The starting design is an antibody Fv modelled against the Arf-GAP domain of UBA domain-containing protein 3 from Schizosaccharomyces pombe. The structures and binding effects described here are plausible, but all are computed rather than measured.

Target: ETAIRELVQSVSGNNLCADCSTRGVQWASWNLGIFLCLRCATIHRKLGTHVSKVKSISLDEWSNDQIEKMKHWGNINANRYWNPNPLSHPLPTNALSDEHVMEKYIRDKYERKLFLDENHSTN

Starting design: VH: QVQLVQSGAEVKKPGASVKVSCKASGYIGQYDLFNWVRQAPGQGLEWMGDINFPYGAIQYDKKFQGRVTMTRDTSISTAYMELSRLRSDDTAVYYCARLILPVKPEERKEVWGQGTTVTVSS VL: DIQMTQSPSFLSASVGDRVTITCRASQGISKFLAWYQQKPEKAPKRLIYAASYLESGVPSRFSGSGSGTEFTLTISSLQPEDFATYYCQQDNTDPITFGQGTKLEIK

Predicted structure:
């Protein structure tokens, strides 16, 4: 818990939601190694635990393996993997005001894996 | 090393608009937020908003919502801030800045533009 | 919005002095607090991030502490080049807000 809060507070990119860049991240997807705002965390829960395993930073207990996963990834490193070409896959203009747009973006990113590097997608 | 170079000083009349540019030299990372911060003469710093340069996410301070537009042109590595319906109290130095935290302790990712003086007078 | 209040607004001190500037947030901001130095006609320069982490290239005489609503910037032995205005800044919650500034004069 304390270790996870330190990662959010002191590591570049972790204080901004991995998917929408909103400040105020209090959630995480521990299998993906990303920190999320409430709205994006809610969408991640809809994807199912086979894609994204959501936990509260403050309310849930964290195992050492989960903490090490978050240290290894973090938002910047995770986004280098999940959206390596962000100029090709920008956040849609109205994603913050339209939940369906944001949900489609998140599903395209993690469920459908449409933003991965071309070589990764051919595996 | 990234440098931010802003457009030159502007003198405007009340009611006009101003568009300040901020051109980045060097690498722009995935989480490079371009912040716009202004400072009126003899006053403190006032954040206006930011834009995530590669992803396009925008946040405005609600004090400026409806008057400010932040955009970017990724082909020339340039961010823009446009403020409309100018008033005399919009007279300030306008800065663009990348304020992200370092990934490694020895890095310094913070960089500011040189500032753009906008004077609004009748 | 989270209001940041600095104390004192104005401070005069001698070379070699230990100087402390405080910053109070109107709501808890955990450790999402930075300290900036600004010299006349220059852009601000970040000294401290995450309340206590020293930015690369900043002299070790600068330090920061605090969490929640109260924070301090300390200069352990004041140097002539430390004449400047100092600002605290929170980035816990949008909008980003700055303190009103503390002008430090060197006697």

Binder residues carry H: (heavy) or L: (light), and target residues have no prefix. Numbering runs sequentially along each chain.

H:Tyr31 lies between Leu16 and the helix bearing Ile76 and Asn79, while CDR-H2 follows the loop around Pro86. The light chain covers another helix at Gln9 and Ser10. Both chains meet Arg23, which forms salt bridges with H:Asp50 and L:Asp94.

## Variant 1: H:Q30P

With H:Q30P in CDR-H1, the design is predicted to bind about as strongly as before. Glutamine rests on Asn79 and Arg80 and hydrogen-bonds to the target backbone, whereas proline only grazes Ile76. The glutamine contacts therefore seem to be worth little. The parent stays.

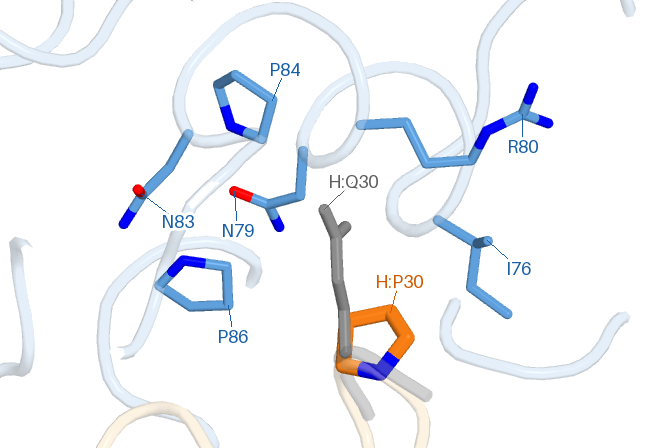
H:Q30P near Ile76, Asn79 and Arg80, with the old side chain gray, the new one orange and target residues blue. In every panel, a dashed line is a polar contact in that particular model; the text follows the consensus of the predictions, so the two can differ.

## Variant 2: L:T93V

Provided L:T93V is present in CDR-L3, the predicted hold tightens slightly. Threonine has no lasting target contact, while the similarly sized, nonpolar valine brushes Arg23 and Gly24, perhaps burying a little more surface. This becomes the parent.

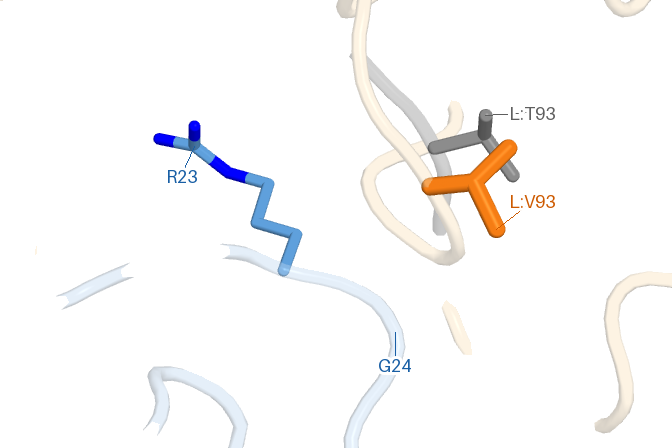
L:T93V beside Arg23 and Gly24.

## Variant 3: L:N92S

Once L:N92S is made in CDR-L3, the modelled interaction is essentially preserved. Either residue forms a main-chain hydrogen bond with Gly24, which needs no particular side chain. The change is set aside.

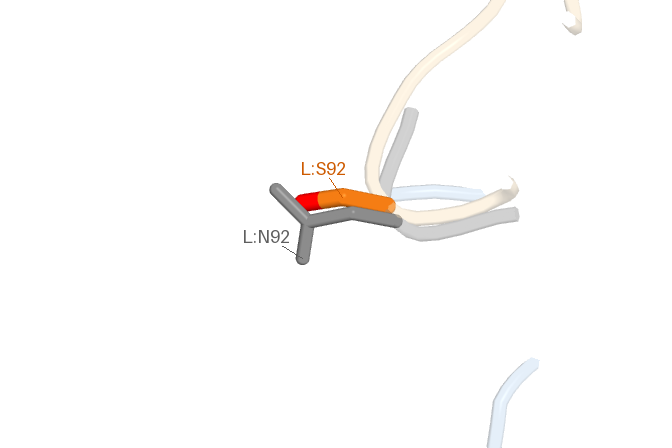
L:N92S, with no target residue near enough to draw.

## Variant 4: H:R108E

For H:R108E in CDR-H3, the computed effect on binding is strongly unfavorable. Arginine has no steady target contact here, yet reversing its charge leaves the binder without a reliable placement. The contacts do not explain this, and the parent stands.

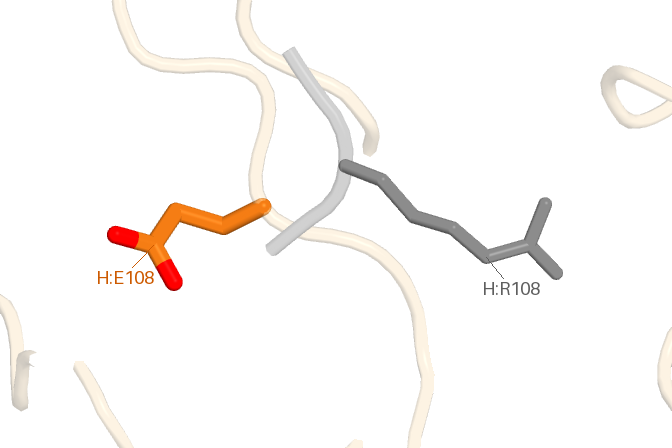
H:R108E, with no target residue within drawing range.

## Variant 5: L:Y53L

If CDR-L2 takes L:Y53L, the design is expected to bind less strongly. Tyrosine lies against Glu6 and Ser10 and hydrogen-bonds to Glu6. Leucine only skims Ser10, probably missing both the ring's reach and its hydroxyl. Tyrosine stays.

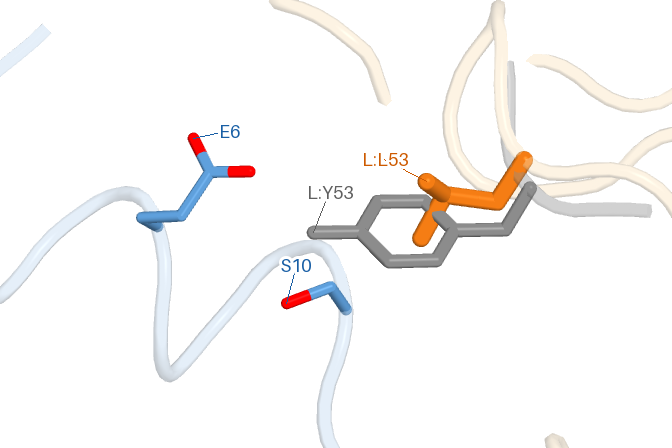
L:Y53L beside Glu6 and Ser10.

## Variant 6: H:L33V, H:P54M, H:P105I, L:N92S

With H:L33V, H:P54M, H:P105I and L:N92S together, the predicted hold tightens. H:Met54 extends the CDR-H2 contact from Pro86 to Leu87, while the shorter H:Val33 draws back from Leu16. H:Ile105 makes no steady contact, and L:Ser92 keeps the Gly24 bond. Elsewhere, H:Glu106 gains a salt bridge with Arg80. No single change can take the credit, and all carry forward.

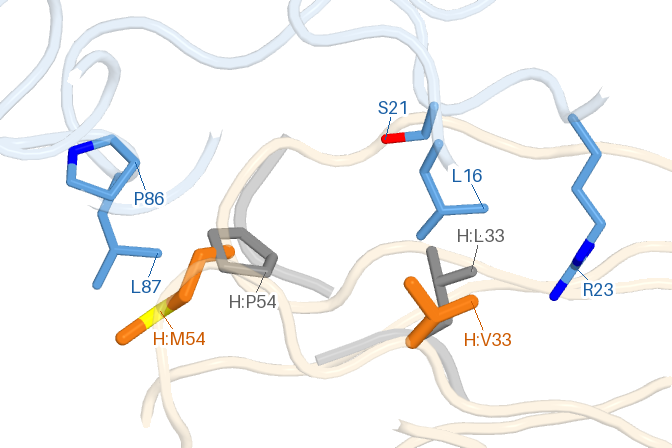
H:P54M and H:L33V with Leu16, Pro86 and Leu87.

## Variant 7: H:Q30N, H:M54A, L:S30G

Once H:Q30N, H:M54A and L:S30G are made, the modelled interaction is strengthened. H:Asn30 gives up glutamine's contacts along the Ile76 helix for a light touch on Arg80 and Pro86. H:Ala54 keeps Pro86 but releases Leu87, and L:Gly30 loses the hydrogen bond to Gln9. These losses do not explain the gain, but this is the new parent.

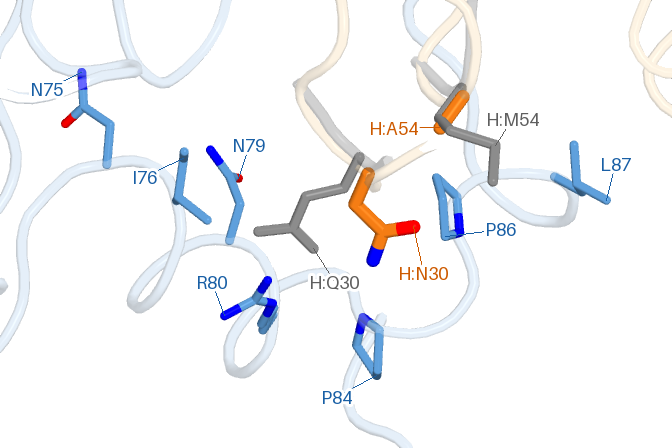
H:Q30N and H:M54A near Ile76, Arg80, Pro86 and Leu87.

## Variant 8: H:N52L

The prediction for H:N52L in CDR-H2 is strongly unfavorable. Asparagine hydrogen-bonds to Ser21, which leucine hardly reaches, and H:Tyr31 loses its contacts with Leu16 and Cys17. In this parent, a polar bond seems to be surrendered without packing in return. The change is dropped.

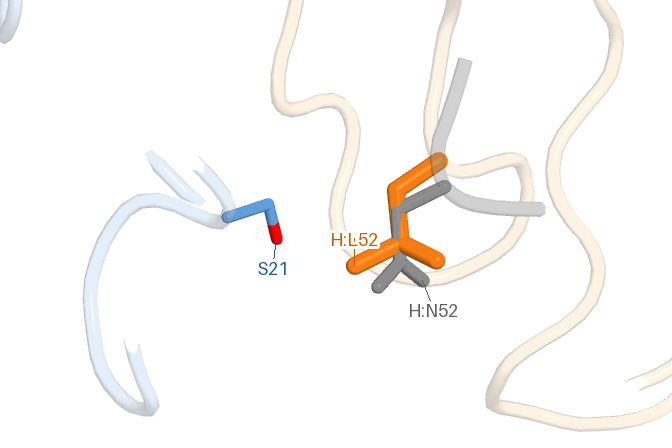
H:N52L beside Ser21.

## Variant 9: H:Y55S, H:Q59A, L:K31H, L:V93H

If the design takes H:Y55S, H:Q59A, L:K31H and L:V93H, it is predicted to bind far less strongly. In the parent, H:Tyr55 covers Asn79, Asn83 and Pro86, H:Gln59 hydrogen-bonds to Cys20 and Thr22, L:Lys31 holds Gln9, and L:Val93 brushes Arg23. The variant cannot be placed reliably, so blame cannot be divided. None of the changes is kept.

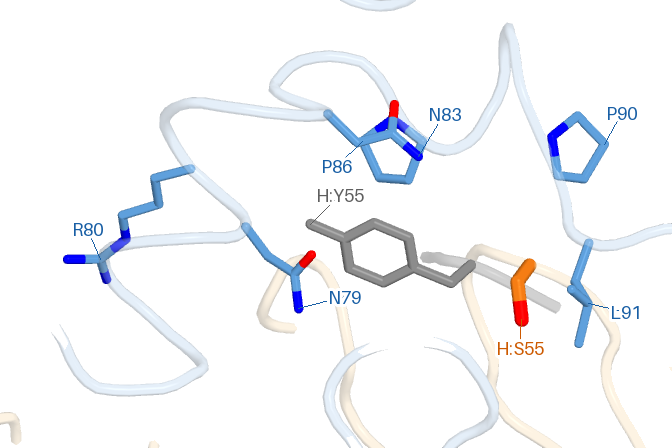
H:Y55S among Asn79, Asn83, Pro86 and Leu91.

## Variant 10: L:D94N

Provided L:D94N is present in CDR-L3, the hold is expected to tighten slightly. Asparagine forfeits aspartate's salt bridge but still lies against Arg23 and hydrogen-bonds to it, while H:Gln59 gains packing on Thr22. A neutral polar partner apparently suffices here. This becomes the parent.

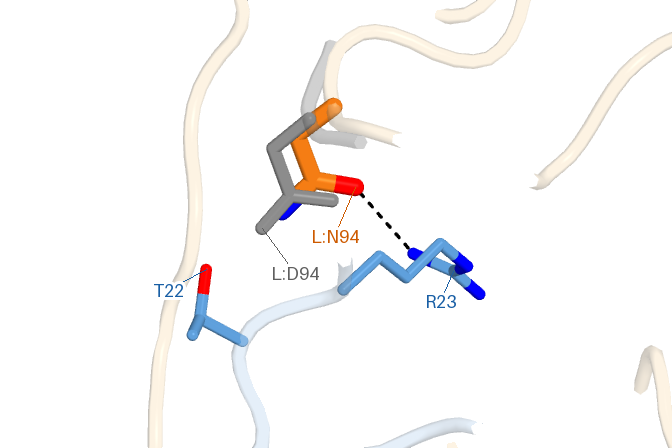
L:D94N beside Thr22 and Arg23.

## Variant 11: H:Q59Y, L:A50Q, L:D91T, L:I96F

Once H:Q59Y, L:A50Q, L:D91T and L:I96F are made, the modelled interaction is severely undermined. In the parent, H:Gln59 sits against Thr22, L:Ala50 against Ser10 and L:Ile96 against Arg23, while L:Asp91 grazes Asn15 and Arg23. The larger replacements may crowd these sites, but without a trustworthy pose that remains a guess. The parent stays.

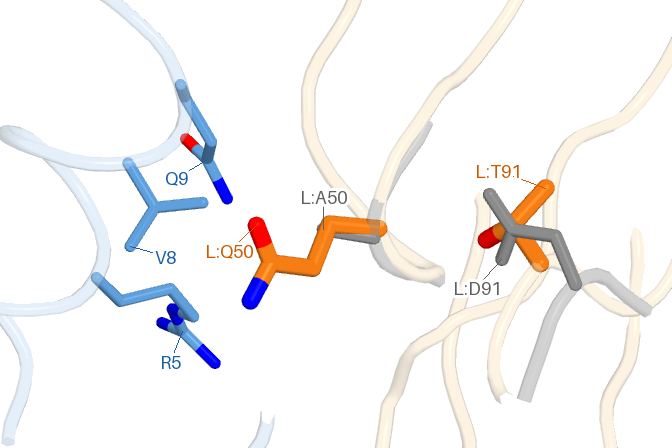
L:A50Q and L:D91T near Arg5, Val8 and Gln9, with the old binder overlaid on the new pose.

## Variant 12: H:L99E, H:R108E, L:G30S

For H:L99E, H:R108E and L:G30S together, the computed effect is favorable. In CDR-H3, H:Glu99 forms a salt bridge with Arg23 where leucine has no steady contact. H:Arg108 sits near the like-charged Arg80 in this parent, whereas H:Glu108 hydrogen-bonds to Ser12. H:Leu101 lets go of Ser10 through Ser12, and the restored L:Ser30 only grazes Gln9.

Better charge matching is a plausible cause. Since H:R108E alone fares very poorly in variant 4, its effect appears to depend on the surrounding sequence. All three changes carry forward.

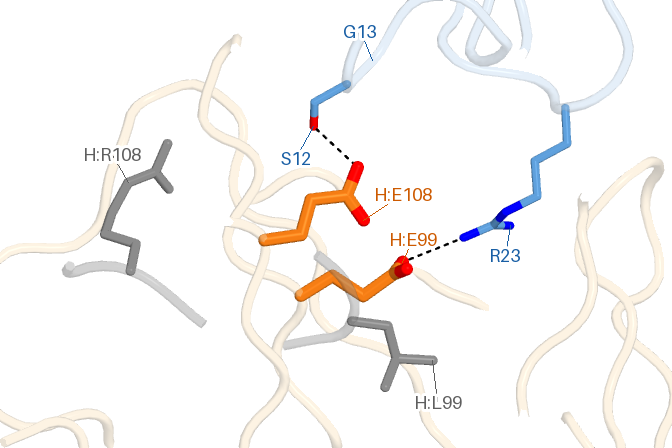
H:R108E and H:L99E with Ser12, Gly13 and Arg23, the old binder overlaid on the new pose.

## Variant 13: H:N30L, H:Y31S, H:N52Y, H:Y55M

Given H:N30L, H:Y31S, H:N52Y and H:Y55M, the design is predicted to bind about as strongly. H:Leu30 keeps Pro86, and H:Ser31 retains only Ile76 of tyrosine's helix contacts. H:Tyr52 settles onto Ser21, while H:Met55 leaves Asn83 and Pro86 to lie against Leu91, keeping its backbone bond there. Gains and losses may cancel. The parent stands.

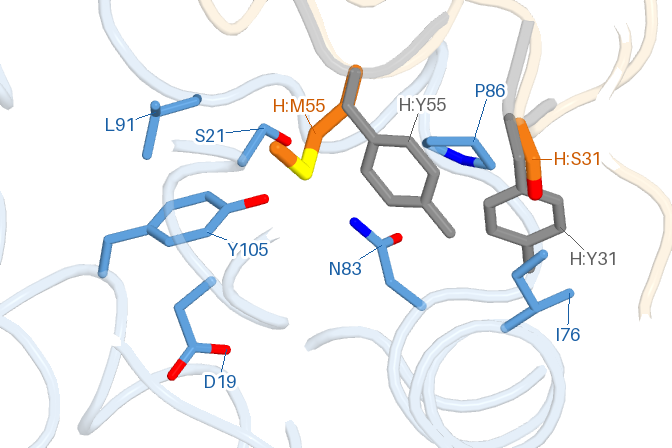
H:Y55M and H:Y31S with Ile76, Asn83, Pro86 and Leu91.

## Variant 14: H:N52L

With H:N52L on the current parent, the predicted hold tightens slightly. Unlike in variant 8, asparagine now has no hydrogen bond to Ser21 to lose, and leucine packs against that serine, which may explain the reversal. Elsewhere, H:Tyr31 trades its bonds to the target backbone for one to Asn79, and H:Tyr60 reaches Leu96. The change is kept.

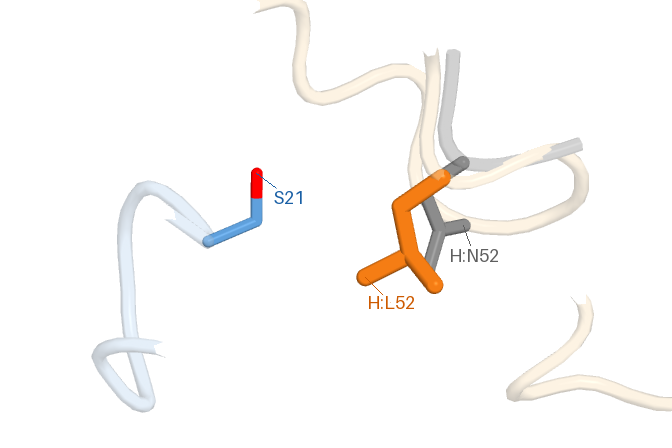
H:N52L next to Ser21.

## Variant 15: L:I96Y

Once L:I96Y is made in CDR-L3, the modelled interaction is badly undermined. Isoleucine rests against Arg23, but with tyrosine no dependable pose emerges. An aromatic ring may be too bulky here, which would also fit the phenylalanine in variant 11. Isoleucine stays.

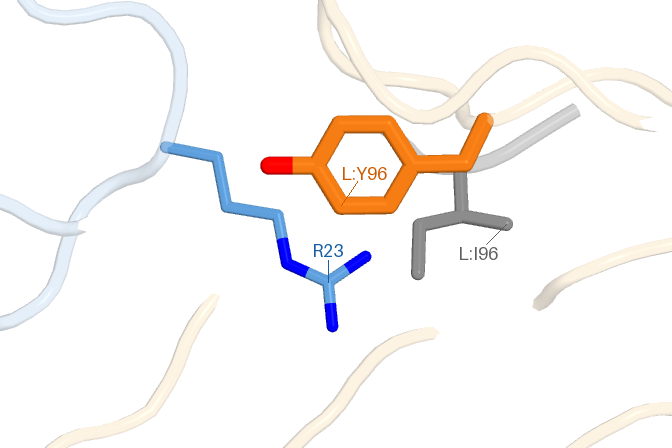
L:I96Y beside Arg23.

## Variant 16: H:A54Y

The prediction for H:A54Y in CDR-H2 is about neutral. Tyrosine adds Leu87 to alanine's Pro86 contact, and neighbors gain hydrogen bonds. However, H:Asn30, H:Leu52 and H:Tyr60 lose their packing, possibly offsetting the gain. Alanine stays.

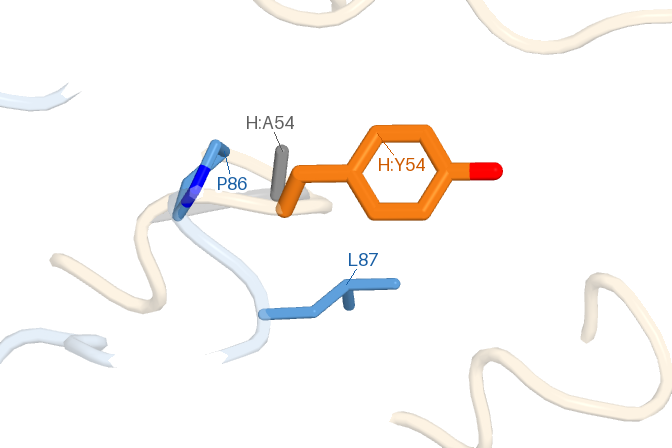
H:A54Y beside Pro86 and Leu87.

## Variant 17: H:V103Y

If CDR-H3 takes H:V103Y, the design is expected to bind about as strongly. Both residues touch Ile76 and form a main-chain bond with Ser12. Tyrosine also reaches Val11 and Asn77, apparently to little effect, while H:Tyr60 loses Leu96. The parent is retained.

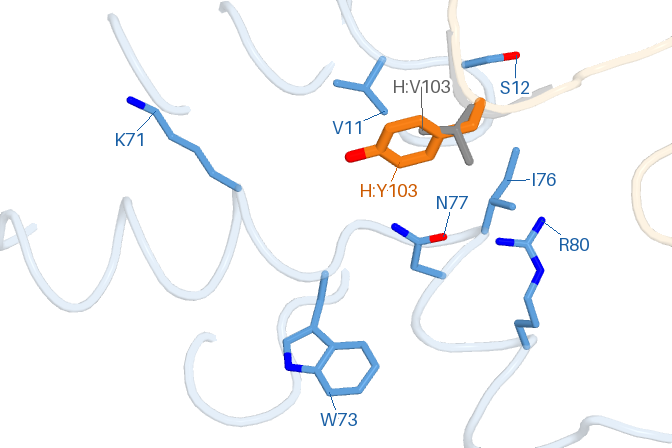
H:V103Y among Val11, Ser12, Ile76 and Asn77.

## What the target wants

The best design is variant 14, predicted to bind far better than the start and modelled with a confident interface. It carries H:Q30N, H:L33V, H:N52L, H:P54A, H:L99E, H:P105I, H:R108E, L:N92S, L:T93V and L:D94N.

Final design: VH: QVQLVQSGAEVKKPGASVKVSCKASGYIGNYDVFNWVRQAPGQGLEWMGDILFAYGAIQYDKKFQGRVTMTRDTSISTAYMELSRLRSDDTAVYYCAREILPVKIEEEKEVWGQGTTVTVSS VL: DIQMTQSPSFLSASVGDRVTITCRASQGISKFLAWYQQKPEKAPKRLIYAASYLESGVPSRFSGSGSGTEFTLTISSLQPEDFATYYCQQDSVNPITFGQGTKLEIK

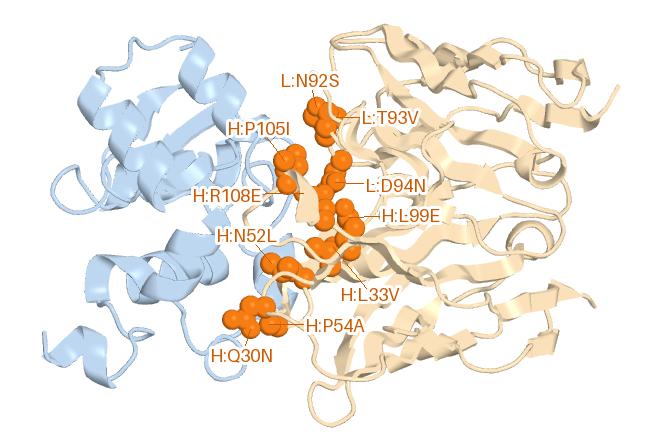
The final complex, with the target pale blue, the binder pale orange and side chains that differ from the start as orange spheres.

The predictions favor surrounding Arg23 with acidic H:Asp50 and H:Glu99, neutral polar L:Asn94 and aliphatic L:Ile96. Along Glu6 to Ser12, they favor tyrosine over leucine at L:53, in a design where L:Phe32 covers Val8 and Gln9 and both H:Glu108 and the H:Val103 backbone bond to Ser12. H:Tyr31 and H:Tyr55 carry the contact with the Ile76 helix and Pro86 loop. That side appears more tolerant, accepting their replacement in one combination and either a small or a large residue at H:54.

The predictions argue against aromatic bulk at L:96 and show no benefit from tyrosine at H:54 or H:103, despite the added contact. Leucine at H:52 and glutamate at H:108 suit only some backgrounds, so each is best judged against the contacts its parent already makes.